# Substitutions in a minibinder against ribonuclease HII

The target was bacterial ribonuclease HII.

Target sequence: MTSSIELADIYRNYKFIAGTDEVGRGALAGDVIAAAVILDDEELILGLSDSKKLSPNKRDFLYDIILEKALNVSIGRASVSEIDKLNILQASLLAMERAVNSLNIVPGYVLADGIHLPDWNHKSHAIIKGDQKVACISAASIVAKVFRDREIAKINSLYPQFDFCANKGYPTQKHLKALAHYGPCPIHRISFSPVSKSLKI

Starting minibinder: MSERRRRLREAMRAILEARGLDEFFEAYGERIVRQMEEAVEKGGFTEEEAIQMLASDLEDYSYELERLAERIRRR

Predicted structure:
Amino acid sequence: MTSSIELADIYRNYKFIAGTDEVGRGALAGDVIAAAVILDDEELILGLSDSKKLSPNKRDFLYDIILEKALNVSIGRASVSEIDKLNILQASLLAMERAVNSLNIVPGYVLADGIHLPDWNHKSHAIIKGDQKVACISAASIVAKVFRDREIAKINSLYPQFDFCANKGYPTQKHLKALAHYGPCPIHRISFSPVSKSLKI
Amino acid sequence: MSERRRRLREAMRAILEARGLDEFFEAYGERIVRQMEEAVEKGGFTEEEAIQMLASDLEDYSYELERLAERIRRR
């Protein structure tokens, strides 16, 4: 009820509405990545409503379309060391803040996925399950997911024992076994319980 | 026009007309069909999945479509 009416007013009253979302909160390794996307009113992009159900090939396809047709796309990240120093919530907010502040177009309004907003000067609203409700948030979700998956896959050759191409840093059974056997590598988040337990010891 | 493009256009038209978006079809129909075609040819979507993309977006993201339709009417 409130989000539908509120969204209509936001779209009516503001230009350059940015959506933002992050990915990687649940991973044991790698950065948290956020994206910010300002869509073009003149360039409809199909397929954003089912973004969580996309196969990797379909997600890559939409990623390319978003980069081609959006008015502005940006990336923000919070490093493994920042995640370990802060906490995962504050790191994800930092990544979103960095993504939005890296936009070349200053957004008139920011719609963020979730329930928390960074402490910033933007007019903004947090949308629970925003990636399912707002096209620009869904576009940001796709961009962040593809970007992060590609980045962590590049690191796979440095630490092949963990098979980051397959698990993207997430705690699969195979990843947890490798962690117990080899101990963590430099991109593992020491502050996360499965990682710190592998150090004992 | 290819047979795939013709089928996608017919499905798109039916979806838009069922929702009263005939003006949108007139203004944007070729762009929509082209995106559906590209999704099939390059994106790994079946034709049924590409058609479903349009239907799902109309259900979930009507605000962008309503704004675009209003702009078309004013022009």
């Amino acid at each position: 009820m409130t989000s539908s009416i509120e969204l209509a007013d936001i779209y009516r009253n503001y230009k350059f509405i940015a959506g933002t979302d992050e990915v990687g909160r649940g991973a044991l390794a790698g950065d948290v990545i956020a994206a910010a996307v300002i869509l073009d009113d003149e360039e409809l992009i199909l397929g954003l409503s089912d973004s969580k159900k996309l196969s990797p090939n379909k997600r890559d396809f939409l990623y390319d379309i978003i980069l081609e047709k959006a008015l502005n796309v940006s990336i923000g990240r919070a490093s493994v060391s920042e995640i370990d120093k802060l906490n995962i919530l504050q790191a994800s907010l930092l990544a979103m803040e960095r993504a939005v502040n890296s936009l070349n177009i200053v957004p008139g309004y920011v719609l963020a996925d979730g329930i928390h907003l960074p402490d910033w000067n933007h007019k903004s609203h947090a949308i629970i399950k925003g990636d399912q409700k707002v096209a620009c948030i869904s576009a940001a979700s796709i961009v962040a997911k593809v970007f992060r998956d590609r980045e962590i896959a590049k690191i796979n050759s440095l630490y092949p024992q963990f098979d980051f191409c397959a698990n993207k840093g997430y705690p699969t059974q195979k990843h947890l076994k490798a962690l117990a056997h080899y101990g963590p590598c430099p991109i593992h988040r020491i502050s996360f319980s499965p990682v710190s337990k592998s150090l004992k010891i | 026009m290819s047979e795939r493009r013709r089928r996608l256009r017919e499905a798109m038209r039916a979806i838009l007309e069922a929702r009263g978006l005939d003006e949108f079809f007139e203004a944007y129909g070729e762009r929509i069909v082209r995106q559906m075609e590209e999704a099939v040819e390059k994106g790994g979507f079946t034709e049924e999945e590409a058609i479903q993309m349009l239907a799902s977006d109309l259900e979930d993201y009507s605000y962008e479509l309503e704004r675009l339709a209003e702009r078309i009417r004013r022009r």

All structures and binding effects described here were predicted by computation, and none was measured.

## Variant 1: Glu38Ile

In silico, the Glu38Ile variant's affinity was on par with that of the starting design, which remained the running best. Glu38, in the binder's helix 2, rested against the target's Phe61, and isoleucine did the same. This contact apparently needed some hydrocarbon beside the ring, which either side chain could supply.

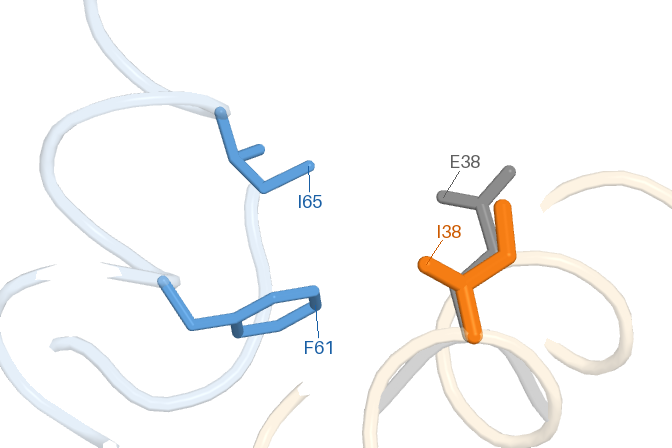
Glu38Ile beside target Phe61 and Ile65, with the old side chain in gray, the new one in orange and target residues in blue. In every panel, a dashed line is a polar contact in that particular model; only those that persist from model to model count as bonds in the text.

## Variant 2: Met36Phe and Met53Val

The Met36Phe/Met53Val variant was predicted to bind far less avidly than the running best and was dropped. Binder Met36, in helix 2, had only grazed target Leu46, while Met53, in helix 3, had lain against the target's Leu46 and Gly47. No reliable bound structure emerged. The rigid phenylalanine may have crowded its neighbors, or valine may have been too short to replace methionine.

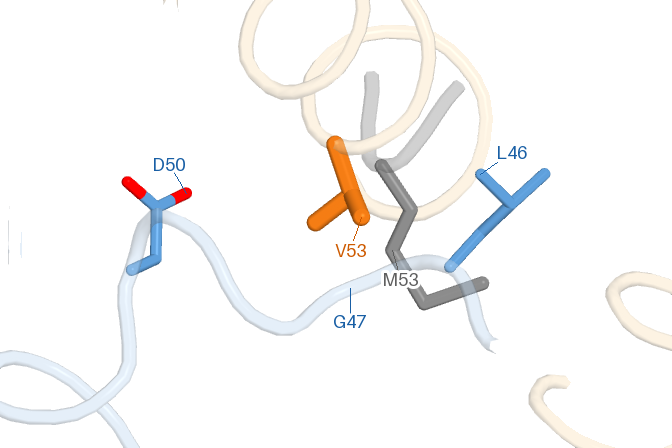
Met53Val with target Leu46, Gly47 and Asp50.

## Variant 3: Asp57Thr and Tyr63Leu

Modelled binding after Asp57Thr and Tyr63Leu was far better than that of the running best, and both substitutions were carried forward. In binder helix 3, Asp57 had touched target Leu46 and hydrogen-bonded along the target loop from Gly47 to Ser49. Threonine kept only the bond to the Gly47 backbone but nestled against both Leu44 and Leu46. In binder helix 4, Leu63 retained tyrosine's contacts with target Leu7 and Ala8 and added Tyr11.

Placing a charge among leucines is costly, so a small, neutral side chain at 57 plausibly fitted better despite the lost hydrogen bonds. Neither substitution was tried alone, however, so the credit belonged to the pair.

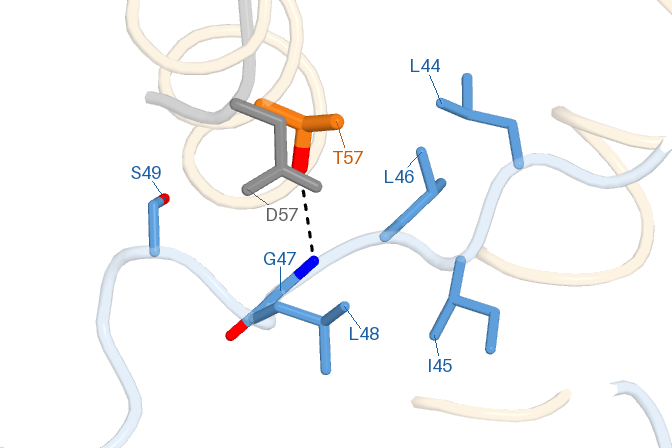
Asp57Thr along the target loop from Leu44 to Ser49.

## Variant 4: Lys42Thr and Glu49Lys

The computed complex with the Lys42Thr/Glu49Lys variant was less tight than that of the running best, so neither substitution was kept. Lys42, in binder helix 2, had leaned on target Phe61, which the shorter threonine hardly reached. Glu49, in binder helix 3, had formed a salt bridge with target Lys58, whereas lysine found no lasting partner. Lost packing, reversed charge or both could account for the decline.

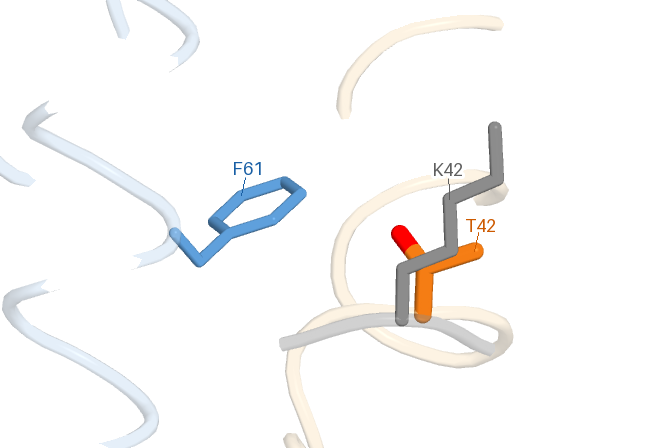
Lys42Thr next to target Phe61.

## Variant 5: Met53Arg and Thr57Met

The Met53Arg/Thr57Met variant looked like a large step backward in predicted binding and was set aside. Between them, these two helix 3 positions had covered target Leu44, Leu46 and Gly47. The altered binder could not be placed on the target with confidence. Arginine may have brought charge to a largely nonpolar patch, and methionine, besides being longer than threonine, had no hydroxyl to offer the target backbone.

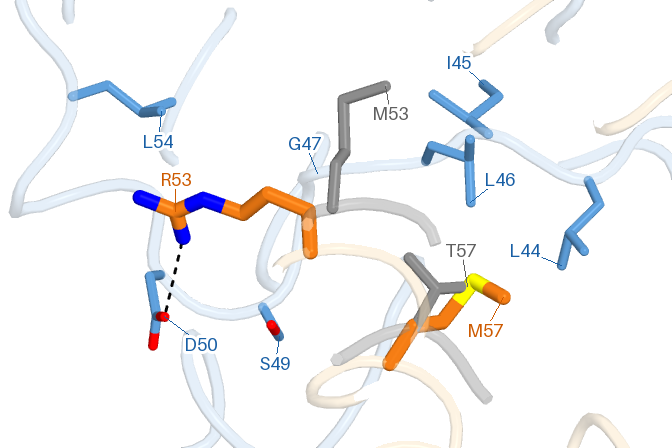
Thr57Met and Met53Arg with target Leu44, Leu46, Gly47 and Asp50.

## Variant 6: Leu63Arg and Leu68Tyr

The prediction classed Leu63Arg with Leu68Tyr as strongly affinity-reducing, and the running best stood. In binder helix 4, Leu63 had sat against target Leu7, Ala8 and Tyr11, and Leu68 against target Glu42. Neither replacement held a steady contact, and binder Arg67 lost its hydrogen bond to the target's Tyr11 backbone. A charged arginine probably suited that hydrophobic surface poorly, though the bulky tyrosine may also have contributed.

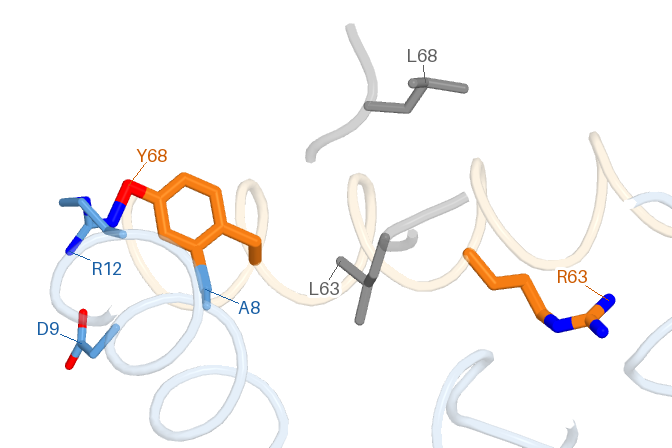
Leu68Tyr and Leu63Arg near target Ala8, Asp9 and Arg12, with the old binder overlaid on the new pose.

## Variant 7: Phe45Leu

In silico, the Phe45Leu variant's affinity declined sharply relative to the running best, so phenylalanine stayed. From the binder loop between helices 2 and 3, it had reached both Leu54 and Lys58 of the target. Leucine reached only Lys58, and farther away binder Tyr28 lost its contacts with target Glu43 and Leu44. Being hydrophobic was apparently not enough here, and the reach of the aromatic ring seemed to matter.

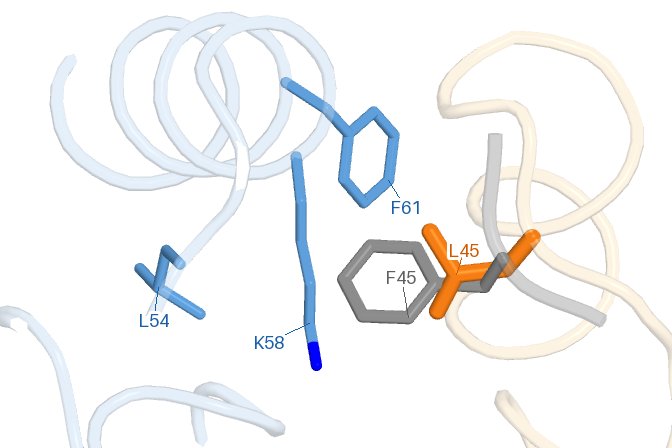
Phe45Leu among target Leu54, Lys58 and Phe61.

## Variant 8: Glu38Val and Met53Tyr

The Glu38Val/Met53Tyr variant was expected to bind much less avidly than the running best and was discarded. Binder Val38 still met target Phe61, but binder Tyr53 touched only target Gly47, giving up methionine's contact with Leu46. Because the similar isoleucine had been tolerated at 38, the likelier cause was a stiff ring at 53 that could not follow the target loop as a flexible chain did.

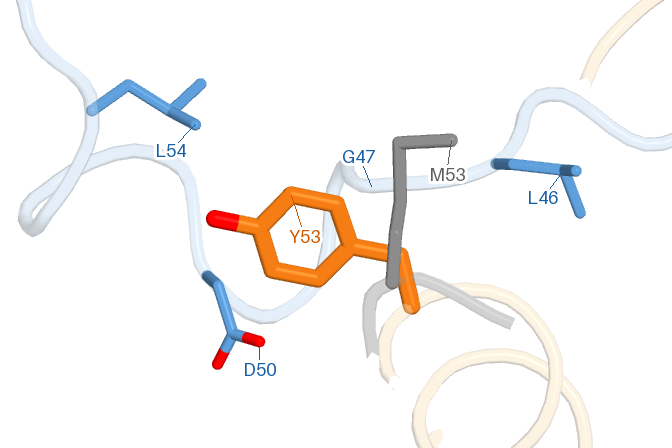
Met53Tyr with target Leu46, Gly47, Asp50 and Leu54.

## Variant 9: Tyr61His

Predicted binding after Tyr61His was on par with that of the running best, which was left unchanged. Tyr61, in the binder loop between helices 3 and 4, had spanned two target segments, Leu48 to Ser49 and Lys133 to Ala135. Histidine kept contact with Leu48, Ser49 and Ala135 but lost Lys133, Val134 and a hydrogen bond to the Ser49 backbone. A smaller ring seemed sufficient for this site.

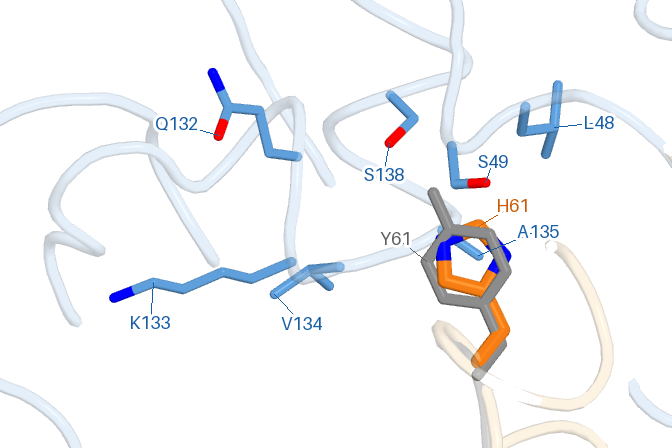
Tyr61His with target Leu48, Ser49, Gln132 to Ala135 and Ser138.

## Variant 10: Phe24Gln and Arg67Ala

The Phe24Gln/Arg67Ala variant formed a looser predicted complex than the running best and was not retained. Phe24, in binder helix 2, had only brushed target Leu44. Arg67, in binder helix 4, had done much more, forming a salt bridge with target Asp41 while lying against target Tyr11 and hydrogen-bonding to its backbone. Neither new residue engaged the target consistently. Losing the arginine was the more plausible cause, although it was not tested separately.

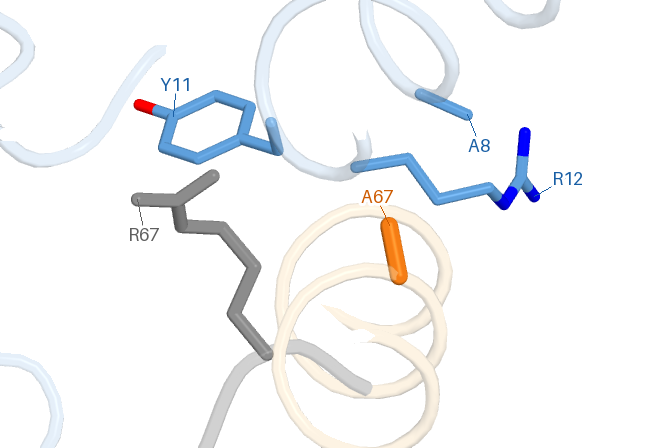
Arg67Ala near target Ala8, Tyr11 and Arg12, with the old binder overlaid on the new pose.

## Variant 11: Tyr61His and Leu63Val

The Tyr61His/Leu63Val variant looked like an improvement in computed binding and became the running best. Binder His61 gave up tyrosine's contact with target Lys133 and its bond to the Ser49 backbone, but this time it hydrogen-bonded to target Ser138 and the Gln132 backbone. In binder helix 4, Val63 kept target Leu7, Ala8 and Tyr11 and added Ser4.

Histidine alone had been neutral, so the gain appeared to depend on valine. Perhaps the smaller side chain let helix 4 settle in a way that also positioned the histidine for hydrogen bonding.

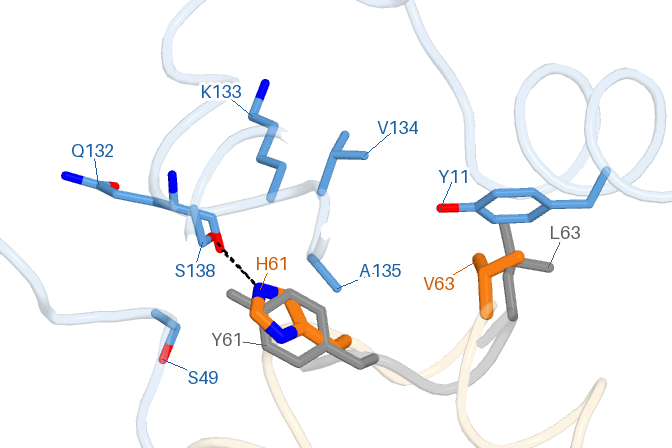
Tyr61His and Leu63Val with target Tyr11, Ser49, Gln132 to Ala135 and Ser138.

## Variant 12: Glu49Thr

Glu49Thr was predicted to be affinity-reducing, and the running best kept its glutamate. That helix 3 residue had made a salt bridge to target Lys58, which threonine scarcely contacted. The lost charge pair may have been only part of the cost, since a short side chain branched close to the backbone also tends to favor a helix less than a longer one does.

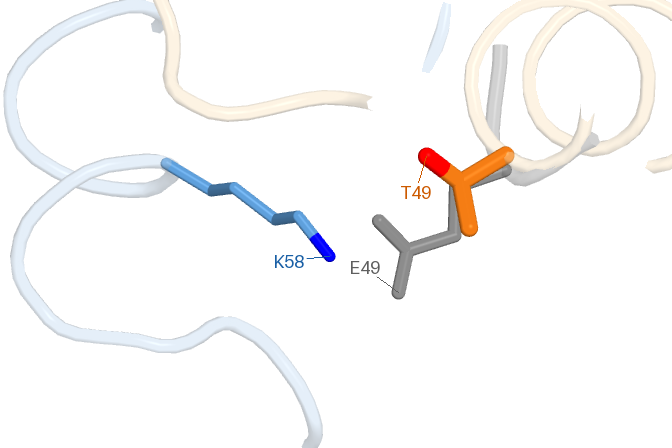
Glu49Thr opposite target Lys58.

## Variant 13: Leu65Val

In silico, the Leu65Val variant's affinity improved over the running best, and the substitution was carried forward. At this position in binder helix 4, leucine and valine alike made only glancing contact with target Leu44. Elsewhere, binder Arg31 gained a hydrogen bond to the backbone of target Glu42. The local contacts did not explain the gain, which may have reflected a small shift in how the binder's helices packed.

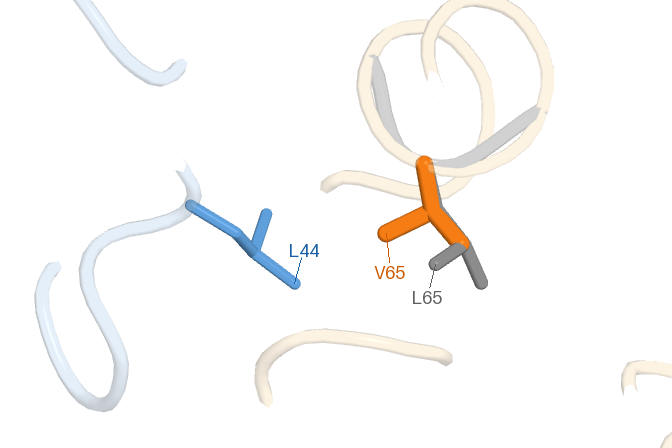
Leu65Val near target Leu44.

## Variant 14: Gly43Leu and Thr57Phe

The Gly43Leu/Thr57Phe variant was predicted to bind far less avidly than the running best and went no further. Gly43, in a binder loop, had made a backbone hydrogen bond to target Asn57, and binder Thr57 had fitted against target Leu44 and Leu46 while bonding to Gly47. With no trustworthy model of the new complex, the cause remained uncertain. Leucine might have strained a turn that needed glycine's flexibility, or phenylalanine might have overfilled threonine's space.

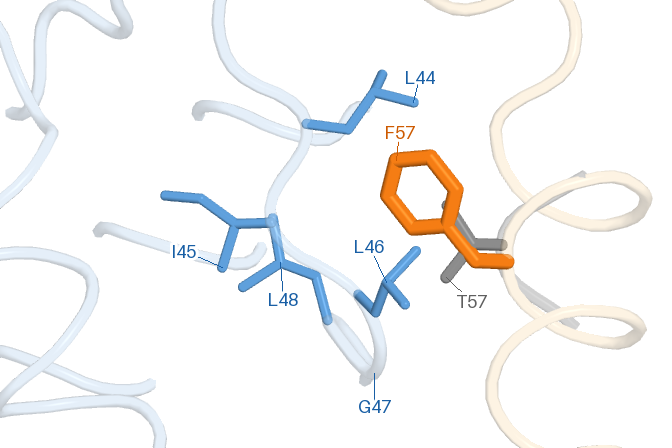
Thr57Phe along the target loop from Leu44 to Leu48.

## Variant 15: Ser56Glu and Val63Pro

Computed binding after Ser56Glu and Val63Pro was far worse than that of the running best, so both were dropped. Ser56, in binder helix 3, had skimmed target Ser49 and Asp50, and glutamate put a negative charge close to that aspartate. Binder Pro63 held on to target Leu7 and Tyr11 but lost Ser4 and Ala8. Charge repulsion and proline's constraint on the helix 4 backbone were both credible causes.

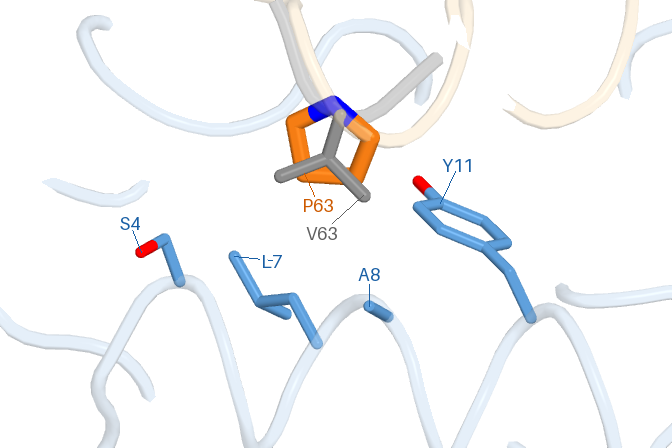
Val63Pro with target Ser4, Leu7, Ala8 and Tyr11.

## Variant 16: Glu49Gln and Met53Leu

The modelled complex with the Glu49Gln/Met53Leu variant was about as tight as that of the running best, which stayed in place. In binder helix 3, Leu53 reproduced methionine's contacts with target Leu46 and Gly47. Binder Gln49 lost the salt bridge and hardly met target Lys58. Either a polar residue of glutamate's length was adequate without the charge, or leucine made up for the loss.

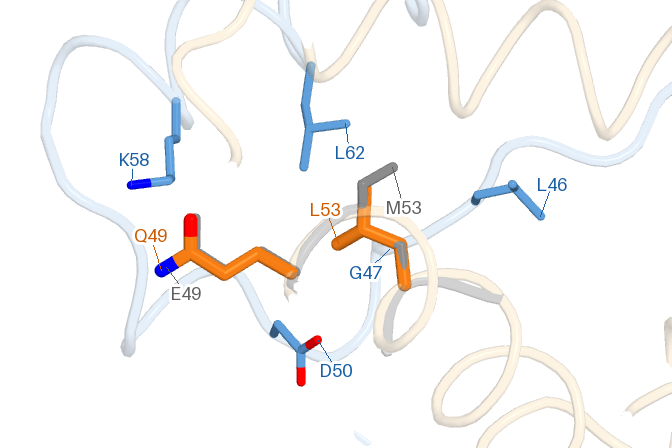
Met53Leu and Glu49Gln with target Leu46, Gly47, Asp50, Lys58 and Leu62.

## Variant 17: Tyr28Gln and His61Phe

The Tyr28Gln/His61Phe variant looked like a wash in predicted binding and did not replace the running best. Tyr28, in binder helix 2, had lightly touched target Glu42 to Leu44, whereas glutamine hydrogen-bonded to the Glu42 backbone. Phenylalanine at binder position 61 lost histidine's bonds to target Gln132 and Ser138 but added packing against Lys133. These gains and losses may have roughly cancelled.

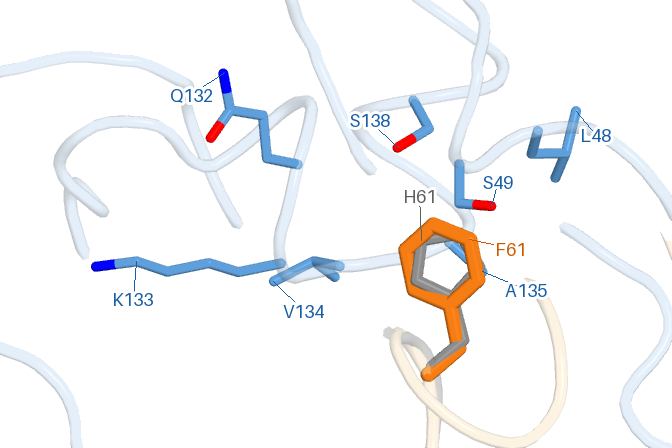
His61Phe with target Leu48, Ser49, Gln132 to Ala135 and Ser138.

## The overall best design

Variant 13 ranked highest, with a confidently modelled interface and predicted binding far better than that of the starting design. It differed from the start by Asp57Thr, Tyr61His, Tyr63Val and Leu65Val.

Final sequence: MSERRRRLREAMRAILEARGLDEFFEAYGERIVRQMEEAVEKGGFTEEEAIQMLASTLEDHSVEVERLAERIRRR

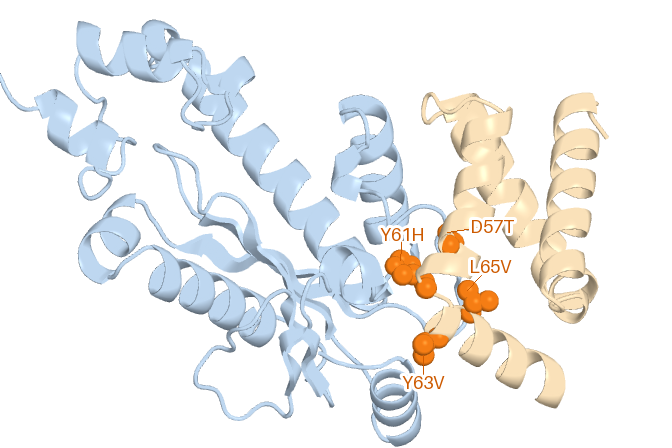
The final complex, with the target in pale blue, the binder in pale orange and side chains that differ from the start as orange spheres.

## What this target wants from a binder

The predictions favored a close, largely nonpolar fit around the target's Leu44, Leu46 and Gly47. That meant a small, neutral threonine at binder position 57 and methionine or leucine at 53, with binder Gln35, which was never varied, bonding to the same loop's backbone. Next to this patch, they favored phenylalanine at binder position 45, against target Leu54, Lys58 and Phe61, and a long acidic or neutral polar residue at 49, facing target Lys58.

Toward the other end of the interface, binder position 61 accepted tyrosine, histidine or phenylalanine. The best-ranked designs paired histidine there with a compact valine at 63, against target Ser4, Leu7, Ala8 and Tyr11, and kept binder Arg67 beside target Tyr11 and Asp41. Valine was preferred to leucine at 65, for reasons the contacts left open.

The predictions disfavored leucine at binder position 45 and threonine at 49. On the less certain evidence of paired substitutions, they also argued against valine, arginine or tyrosine at 53, bulky residues at 57, arginine or proline at 63, a positive charge at 49, and a negative charge at 56 beside the target's Asp50.